Side-chain changes in a minibinder directed at a HigA family antidote protein

The surface covered by the binder comprised the target's N-terminal loop, the mostly nonpolar face of the helix that follows it, and a helical patch from later in the chain. The target was an addiction module antidote protein of the HigA family from Sutterellaceae, possibly represented by a single domain, and the binder was a 69-residue minibinder. All structures and binding outcomes described here were computed, with nothing measured experimentally.

Target sequence: MTKLNPCHPGLIIEDVLTAFKITPAALAKALKISPSTVSRIISGKMGISADLALRVQKTLGISARLLLDMQSAYDLRQAEINVEKTGLLLSLPALVEKVSLTHN

Starting binder sequence: SDKDVISINQKILAIILRRLAKSIEDEEIKKEAEELRDEVKEKIKAGKKLSEKSKERFVEILKKLGLLP

Predicted complex (target, then binder):
């Protein structure tokens, strides 16, 4: 059972823009990127690169590390859903023996 | 680093906690996030800053969720 069903970090950015009455166009100008790139990020159609995460950290004060980790969690969850539907992982061999790591 | 996560605007922190609480499926962790969200909202309303202990709780929640190492 998953602990988290993460949202795309773009939703966080969109909420911040709304709360502080910052337009997507103003954010695009501040980040030195196109408005279409901002639109794709906040809609979840595009991920946040490390470079862009640093720019967002500077402009909005949201940790770049947090944005990237949320992006990774989102991407992993989407991949899990997809491979469950396709059964791809069932066809892949385990090449190494796994050991159980006890809780510490 | 944990310092980068801790250095955040309190209104933005409340926004993040609200989104996380909706996304968390573990009931205990969800309750922790909701409690912290409410504390942050009260501090904002009172014009007060969040304590260092409460900031550490945010980082711990993120680690439990796999959002920080």
């Amino acid at each position: 059972m998953t602990k988290l069903n993460p949202c795309h970090p773009g939703l966080i950015i969109e909420d911040v823009l709304t709360a502080f009455k910052i337009t997507p166009a103003a954010l695009a100008k501040a980040l030195k990127i196109s408005p279409s790139t901002v639109s794709r990020i906040i809609s979840g159609k595009m991920g946040i690169s490390a470079d862009l995460a640093l720019r967002v950290q500077k402009t909005l004060g949201i940790s770049a590390r947090l944005l990237l980790d949320m992006q990774s969690a989102y991407d992993l969850r989407q991949a899990e859903i997809n491979v469950e539907k396709t059964g791809l992982l069932l066809s892949l061999p385990a090449l190494v023996e796994k050991v159980s790591l006890t809780h510490n | 680093s944990d310092k980068d996560v801790i250095s955040i605007n309190q209104k933005i922190l409340a926004i993040i906690l609200r989104r996380l609480a909706k996304s968390i499926e573990d009931e205990e962790i969800k309750k922790e996030a909701e409690e912290l969200r409410d504390e942050v909202k009260e501090k904002i309303k009172a014009g007060k800053k969040l304590s260092e202990k409460s900031k550490e709780r945010f980082v711990e929640i993120l680690k439990k969720l796999g959002l920080l190492p």

In the starting model, the binder's second helix laid K11, I12 and I15 against the region of target V16 and F20, while its R18 and R19 formed salt bridges with target D15. Binder S23, E25 and D26 followed the target's N-terminal loop, and binder I16, L62, L65 and L67 shared the patch made by target L4, L66 and M70. Every mutation below was in the binder, and each design was built from the best one so far, called the current lead.

With S23E, the binder was predicted to grip the target less well than the starting design. This helix 2 position kept its backbone pairing with target N5, but the glutamate traded serine's additional hydrogen bond to that backbone for one to the backbone of target C7, against which it also packed. A negative charge may have been poorly accommodated so close to the loop.

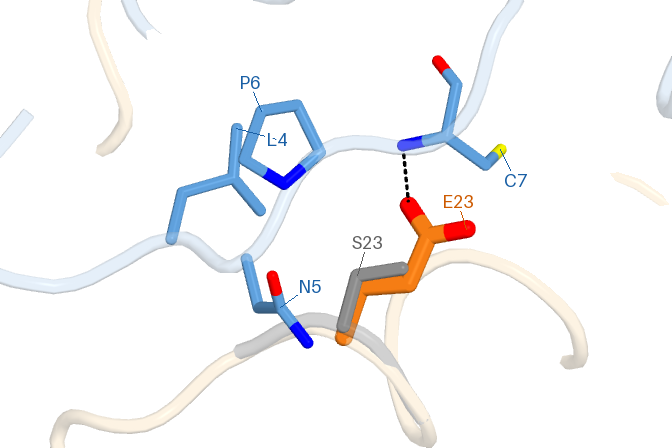
S23E is shown beside target L4, N5, P6 and C7, with the old side chain in gray, the new one in orange and target residues in blue. Here and below, any dashes link polar atoms that lie close in one sampled model; the description keeps to bonds found in a majority of the models.

L67D in the binder gave a far poorer predicted binder than the current lead. The leucine, in the C-terminal tail, had rested against target L4 and M70, whereas the aspartate found no lasting contact. The loss of nonpolar packing was the likely cause, since a carboxylate is costly to bury beside leucine and methionine.

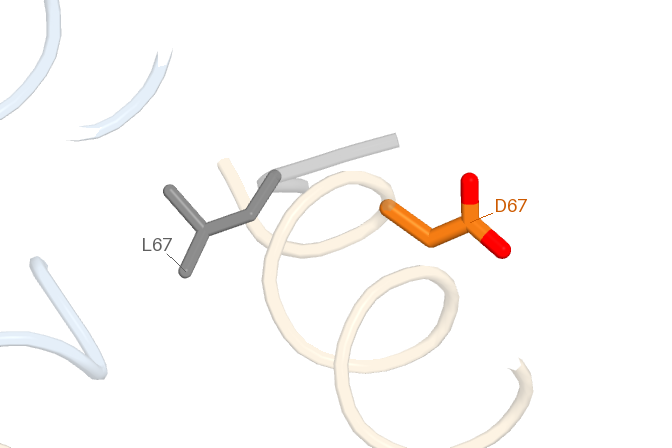
L67D is shown with the old binder laid onto the new pose and no target residue near enough to draw.

The I12L variant was modelled as neither stronger nor weaker than the current lead and was not retained. In helix 2, the leucine still touched target V16 but exchanged target F20 for G61 and I62. Meanwhile, binder I15 reached target A19 and F20, and binder L20 reached target M70, suggesting that the packing had been redistributed without net benefit.

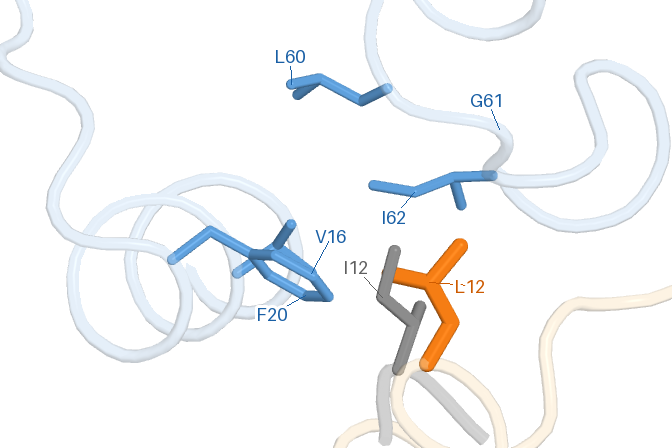
I12L is shown among target V16, F20, L60, G61 and I62.

Given S23H, predicted binding to the target rose, and this design became the current lead. Histidine preserved serine's hydrogen bonding with the backbone of target N5 and added packing against target C7, while binder I15 gained contact with target A19. Glutamate had also reached target C7, so the advantage plausibly lay in filling this space without a negative charge.

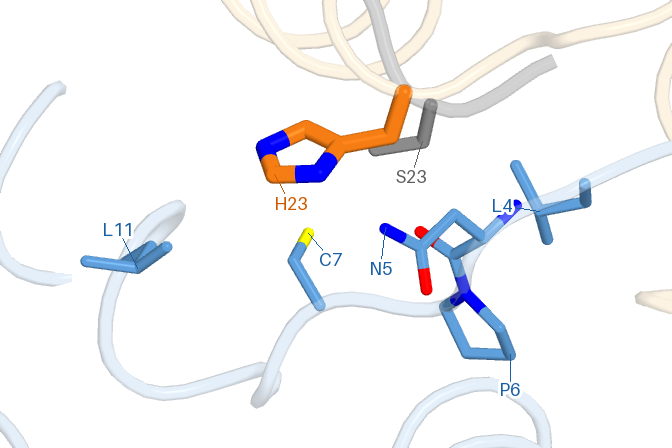
S23H is shown with target L4, N5, P6, C7 and L11.

E25I appeared to improve computed binding and was carried forward with S23H. The glutamate, in the loop after helix 2, had paired its backbone with target K3 and leaned on target N5. Isoleucine kept that pairing and lay along target T2, K3, L4 and N5. This broader packing apparently outweighed the loss of the additional hydrogen bond from binder H23 to the target N5 backbone.

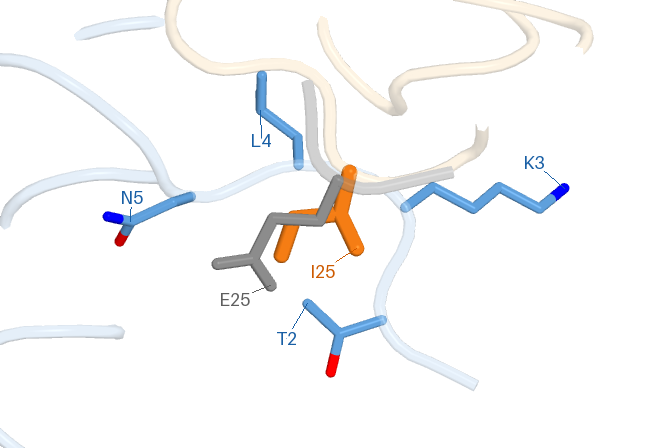
E25I is shown alongside target T2, K3, L4 and N5.

With H23L, the binder was expected to hold the target about as well as the current lead, and histidine stayed. Leucine maintained the backbone pairing with target N5 and packed against target N5 and C7, although binder I16 and R19 lost target I12 and binder I29 lost target K3. The tie suggested that uncharged bulk mattered more here than the imidazole ring itself.

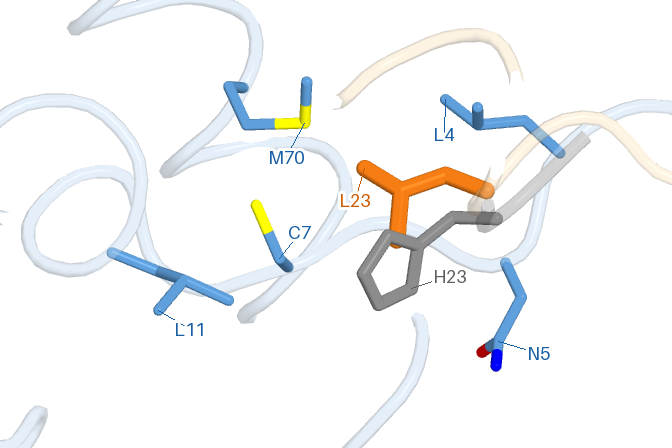
H23L is shown with target L4, N5, C7, L11 and M70.

I24W+I29W+K64W yielded a much poorer predicted binder than the current lead. Loop residue I24 had only grazed target K3 and L4, and its replacement reached target P6, M70 and A73. The other tryptophans made no persistent contact, where binder I29 had packed against target K3 and binder K64 had brushed it. Binder I25 also lost its hold on target K3, and binder R19 left target C7. The large rings may have displaced the target's loop, but no single mutation could be blamed.

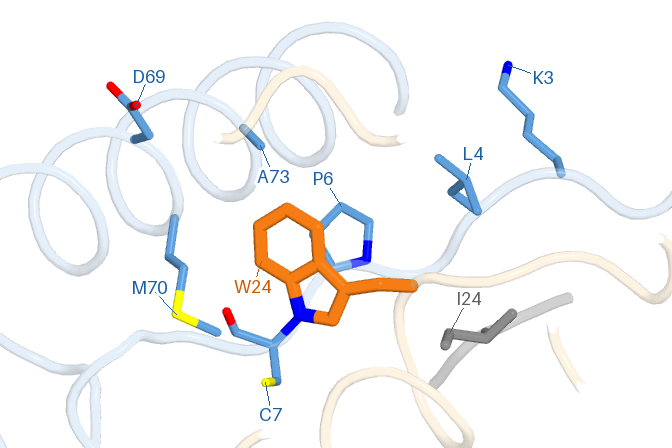
I24W is shown with target K3, L4, P6, C7, D69, M70 and A73.

The I12W+L20F+I25Y variant, built from the current lead, was predicted to be much the weaker binder. In helix 2, W12 added target L60, G61 and I62 to the position's contacts with target V16 and F20, and the new phenylalanine met target M70 where leucine had skimmed target L4. Binder Y25 kept most of isoleucine's contacts but lost target T2. The contacts did not explain so large a decline, although crowding by the aromatic rings was a possibility.

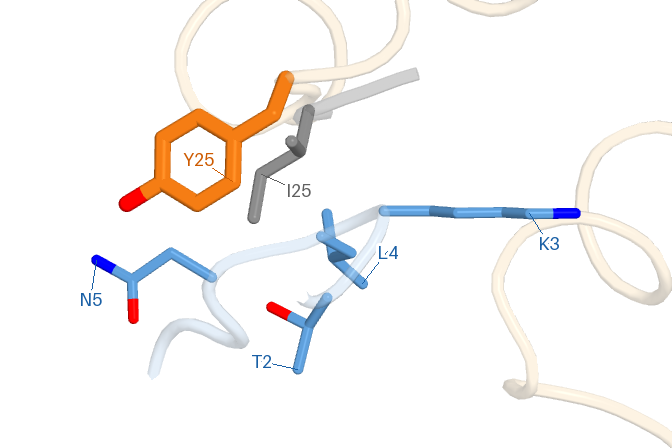
I25Y is shown beside target T2, K3, L4 and N5.

Given R19N, modelled binding dropped sharply. The arginine in helix 2 had stretched across target C7, L11 and I12 and formed a salt bridge with target D15, whereas the short, neutral asparagine touched only target I12. Binder R18 picked up a salt bridge with target D15 without rescuing the design, which suggested that reach and packing at position 19 mattered alongside charge.

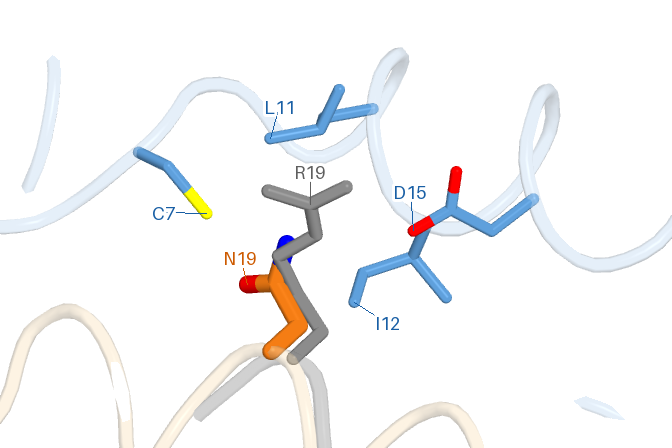
R19N is shown with target C7, L11, I12 and D15.

D26V appeared to impair binding in the prediction. In the current lead, this loop aspartate both packed against target K3 and paired with its backbone, and valine kept only the packing. A beta-branched side chain may have shifted the loop out of hydrogen-bonding geometry, and removing a negative charge near a lysine may also have contributed.

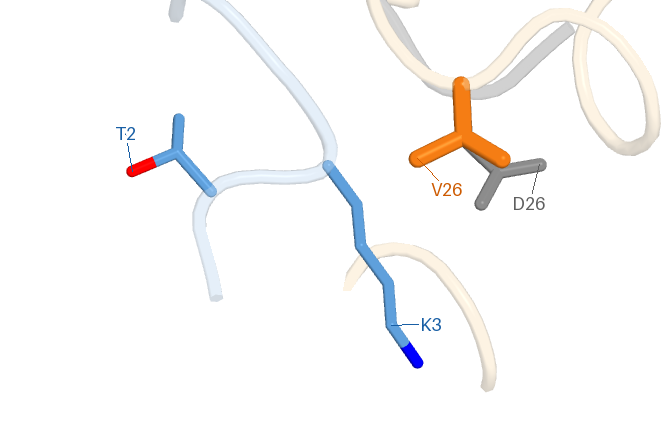
D26V is shown next to target T2 and K3.

With K11D+H23D+L67T, the binder was predicted to grip the target far less well. Binder D11 scarcely reached target F20, against which the lysine had packed, and binder D23 lost the backbone pairing with target N5 and the packing on target C7. Binder T67 touched target D69 in place of target L4, L66 and M70. Shorter polar side chains had thus thinned separate parts of the interface, and their individual costs were unresolved.

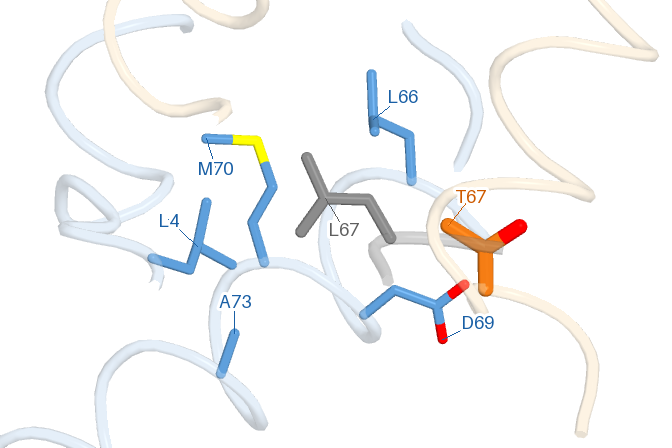
L67T is shown with target L4, L66, D69, M70 and A73.

L62F produced a poorer predicted binder than the current lead. Both side chains at this helix 4 position contacted target L66, but with phenylalanine present, binder L67 no longer did. Binder H23 regained its additional hydrogen bond to the target N5 backbone. The rigid ring may have hindered neighboring packing while reaching no new target residue itself.

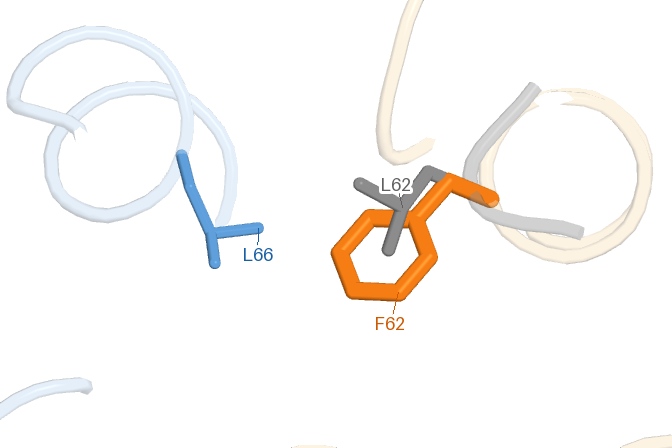
L62F is shown beside target L66.

The R19H variant was computed to be weaker toward the target than the current lead. Histidine packed against target L11, I12 and D15, but it lost target C7 and replaced the salt bridge to target D15 with a hydrogen bond. Binder R18 again bridged to target D15, while binder I16 and L67 lost target L66. The penalty was smaller than with asparagine, perhaps because histidine reproduced more of arginine's packing and polar contact.

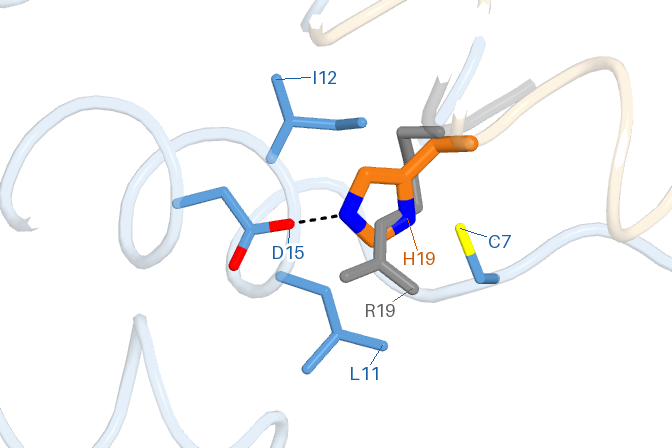
R19H is shown among target C7, L11, I12 and D15.

Given K11E+H23D+I25D, predicted binding fell steeply. Binder E11 still lay against target F20, and binder D23 still paired with target N5, now packing on target N5 and P6 and hydrogen bonding to the backbone of target C7. Binder D25 kept only its backbone pairing with target K3, and binder D26 lost that residue altogether. Stripping nonpolar surface from this already acidic segment while adding negative charge was a plausible cause.

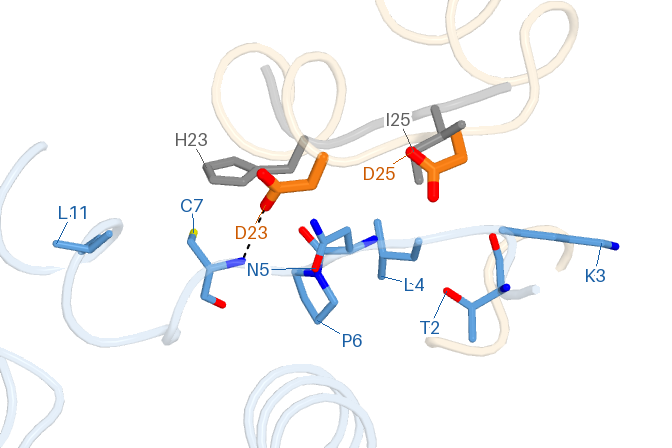
H23D and I25D are shown along target T2 through C7, with target L11.

I25D alone appeared to impair modelled binding. The backbone pairing with target K3 survived, but the packing along target T2 through N5 disappeared, as did the backbone hydrogen bond between binder D26 and target K3. This supported a role for the isoleucine side chain in seating the loop. The decline was milder than in the preceding design, implying that K11E, H23D or both had added to the cost there.

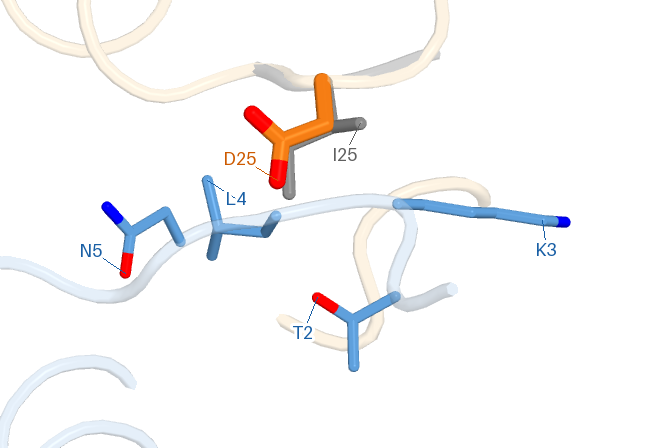
I25D is shown with target T2, K3, L4 and N5.

With I15T+K41I+L68G, the binder was predicted to grip the target better, and all three mutations entered the current lead. In helix 2, T15 kept contact with target D15 and V16 but not A19, while position 41 in helix 3 had no stable target contact in either form. Binder L68 had only brushed target R65 and D69, whereas the G68 backbone hydrogen bonded to target D69. Binder L67 also reached target D69, the binder P69 backbone bonded to target S63, and binder H23 recovered its additional bond to target N5, although some packing on target I12 and L66 was lost. Glycine's flexibility may have let the tail settle against the target, but none of these mutations was tested alone.

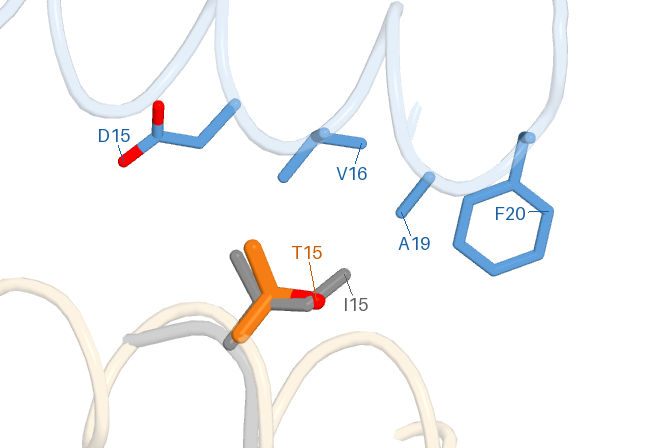
I15T is shown with target D15, V16, A19 and F20.

I8A+I12T+F58Y left the binder on par with the current lead in the prediction and was not kept. Alanine at loop position 8 gave up a faint contact with target G61, and tyrosine in helix 4 gained a faint one with target L66. Binder T12 only skimmed target V16 and F20, where isoleucine had packed. Close packing at position 12 therefore seemed dispensable, unless the other mutations compensated.

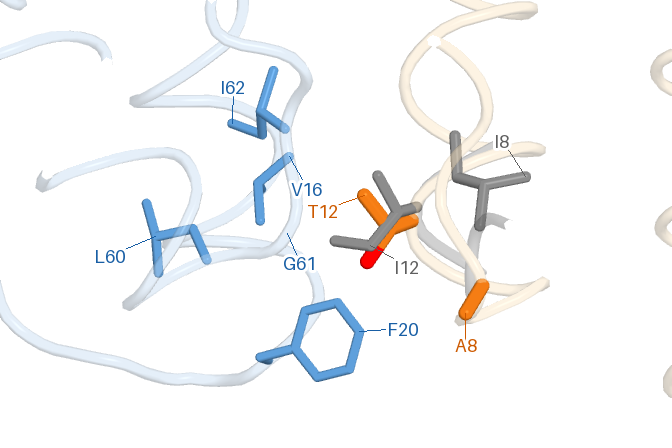
I12T and I8A are shown with target V16, F20, L60, G61 and I62.

The K11E+R19F+I25D variant was modelled as a far weaker binder than the current lead. Binder E11 kept target F20 but lost lysine's packing and hydrogen bond with target A19. Binder F19 covered target C7, L11, I12 and M70 but could not form arginine's salt bridge with target D15, which paired with binder K22 instead. Binder D25 again shed its packing along the target's loop. Because I25D alone had cost less in an earlier lead, the other mutations probably contributed.

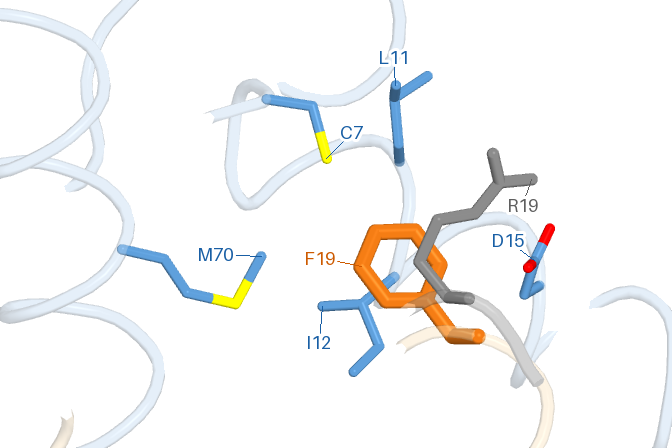
R19F is shown with target C7, L11, I12, D15 and M70.

Given Q10N+I12T+R57K, predicted binding stayed level, and the current lead was unchanged. The conservative replacements at position 10 in helix 2 and position 57 in helix 4 had no sustained target contact before or after. Binder T12 again loosened from target V16 and F20, while binder N9 gained target F20 and binder I25 lost target T2. The result reinforced the inference that position 12 tolerated a smaller, more polar side chain.

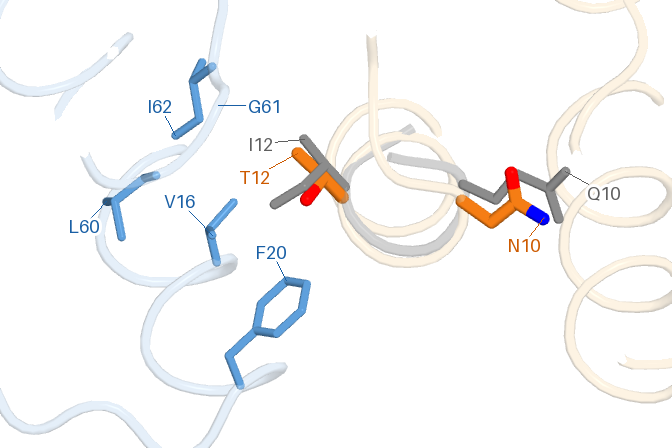
I12T and Q10N are shown near target V16, F20, L60, G61 and I62.

The best design overall carried I15T+S23H+E25I+K41I+L68G. It was predicted to bind far better than the starting design, and its interface was modelled with confidence.

Final binder sequence: SDKDVISINQKILATILRRLAKHIIDEEIKKEAEELRDEVIEKIKAGKKLSEKSKERFVEILKKLGLGP

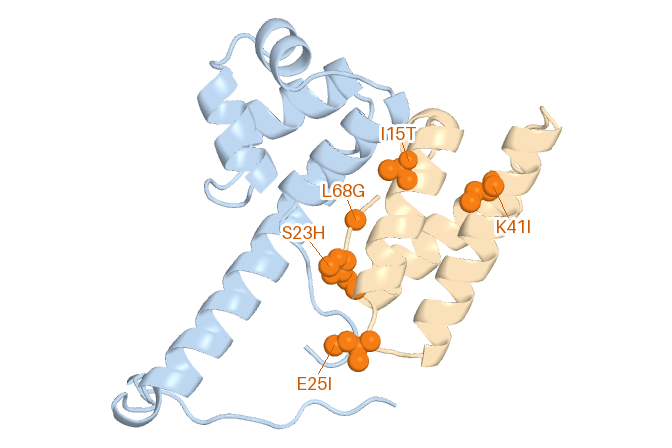
The whole final complex is shown with the target in pale blue, the binder in pale orange and the side chains that differ from the start as orange spheres.

The predictions favored a binder that paired its backbone with the target's N-terminal loop, through position 23 at target N5 and positions 25 and 26 at target K3. The preferred side chains were histidine or leucine at 23, against target C7, isoleucine at 25, along target T2 through N5, and aspartate over valine at 26. At binder position 19 they favored arginine, which alone among the residues tried combined packing near target C7 and L11 with a salt bridge to target D15. Leucine was preferred at binder positions 62 and 67, near the patch containing target L66 and M70. Glycine at 68, with the tail hydrogen bonded to target D69 and S63, was favored only as part of a combination with I15T and K41I.

Binder position 12 was more permissive, accepting leucine and, alongside other mutations, threonine. Binder K11 suited target A19 and F20 in the final model, although its contribution was never isolated. The predictions disfavored acidic side chains at binder positions 23, 25 and 67, shorter replacements for R19, phenylalanine at 62, and the introduction of several large aromatic residues at once, even when those rings touched more of the target.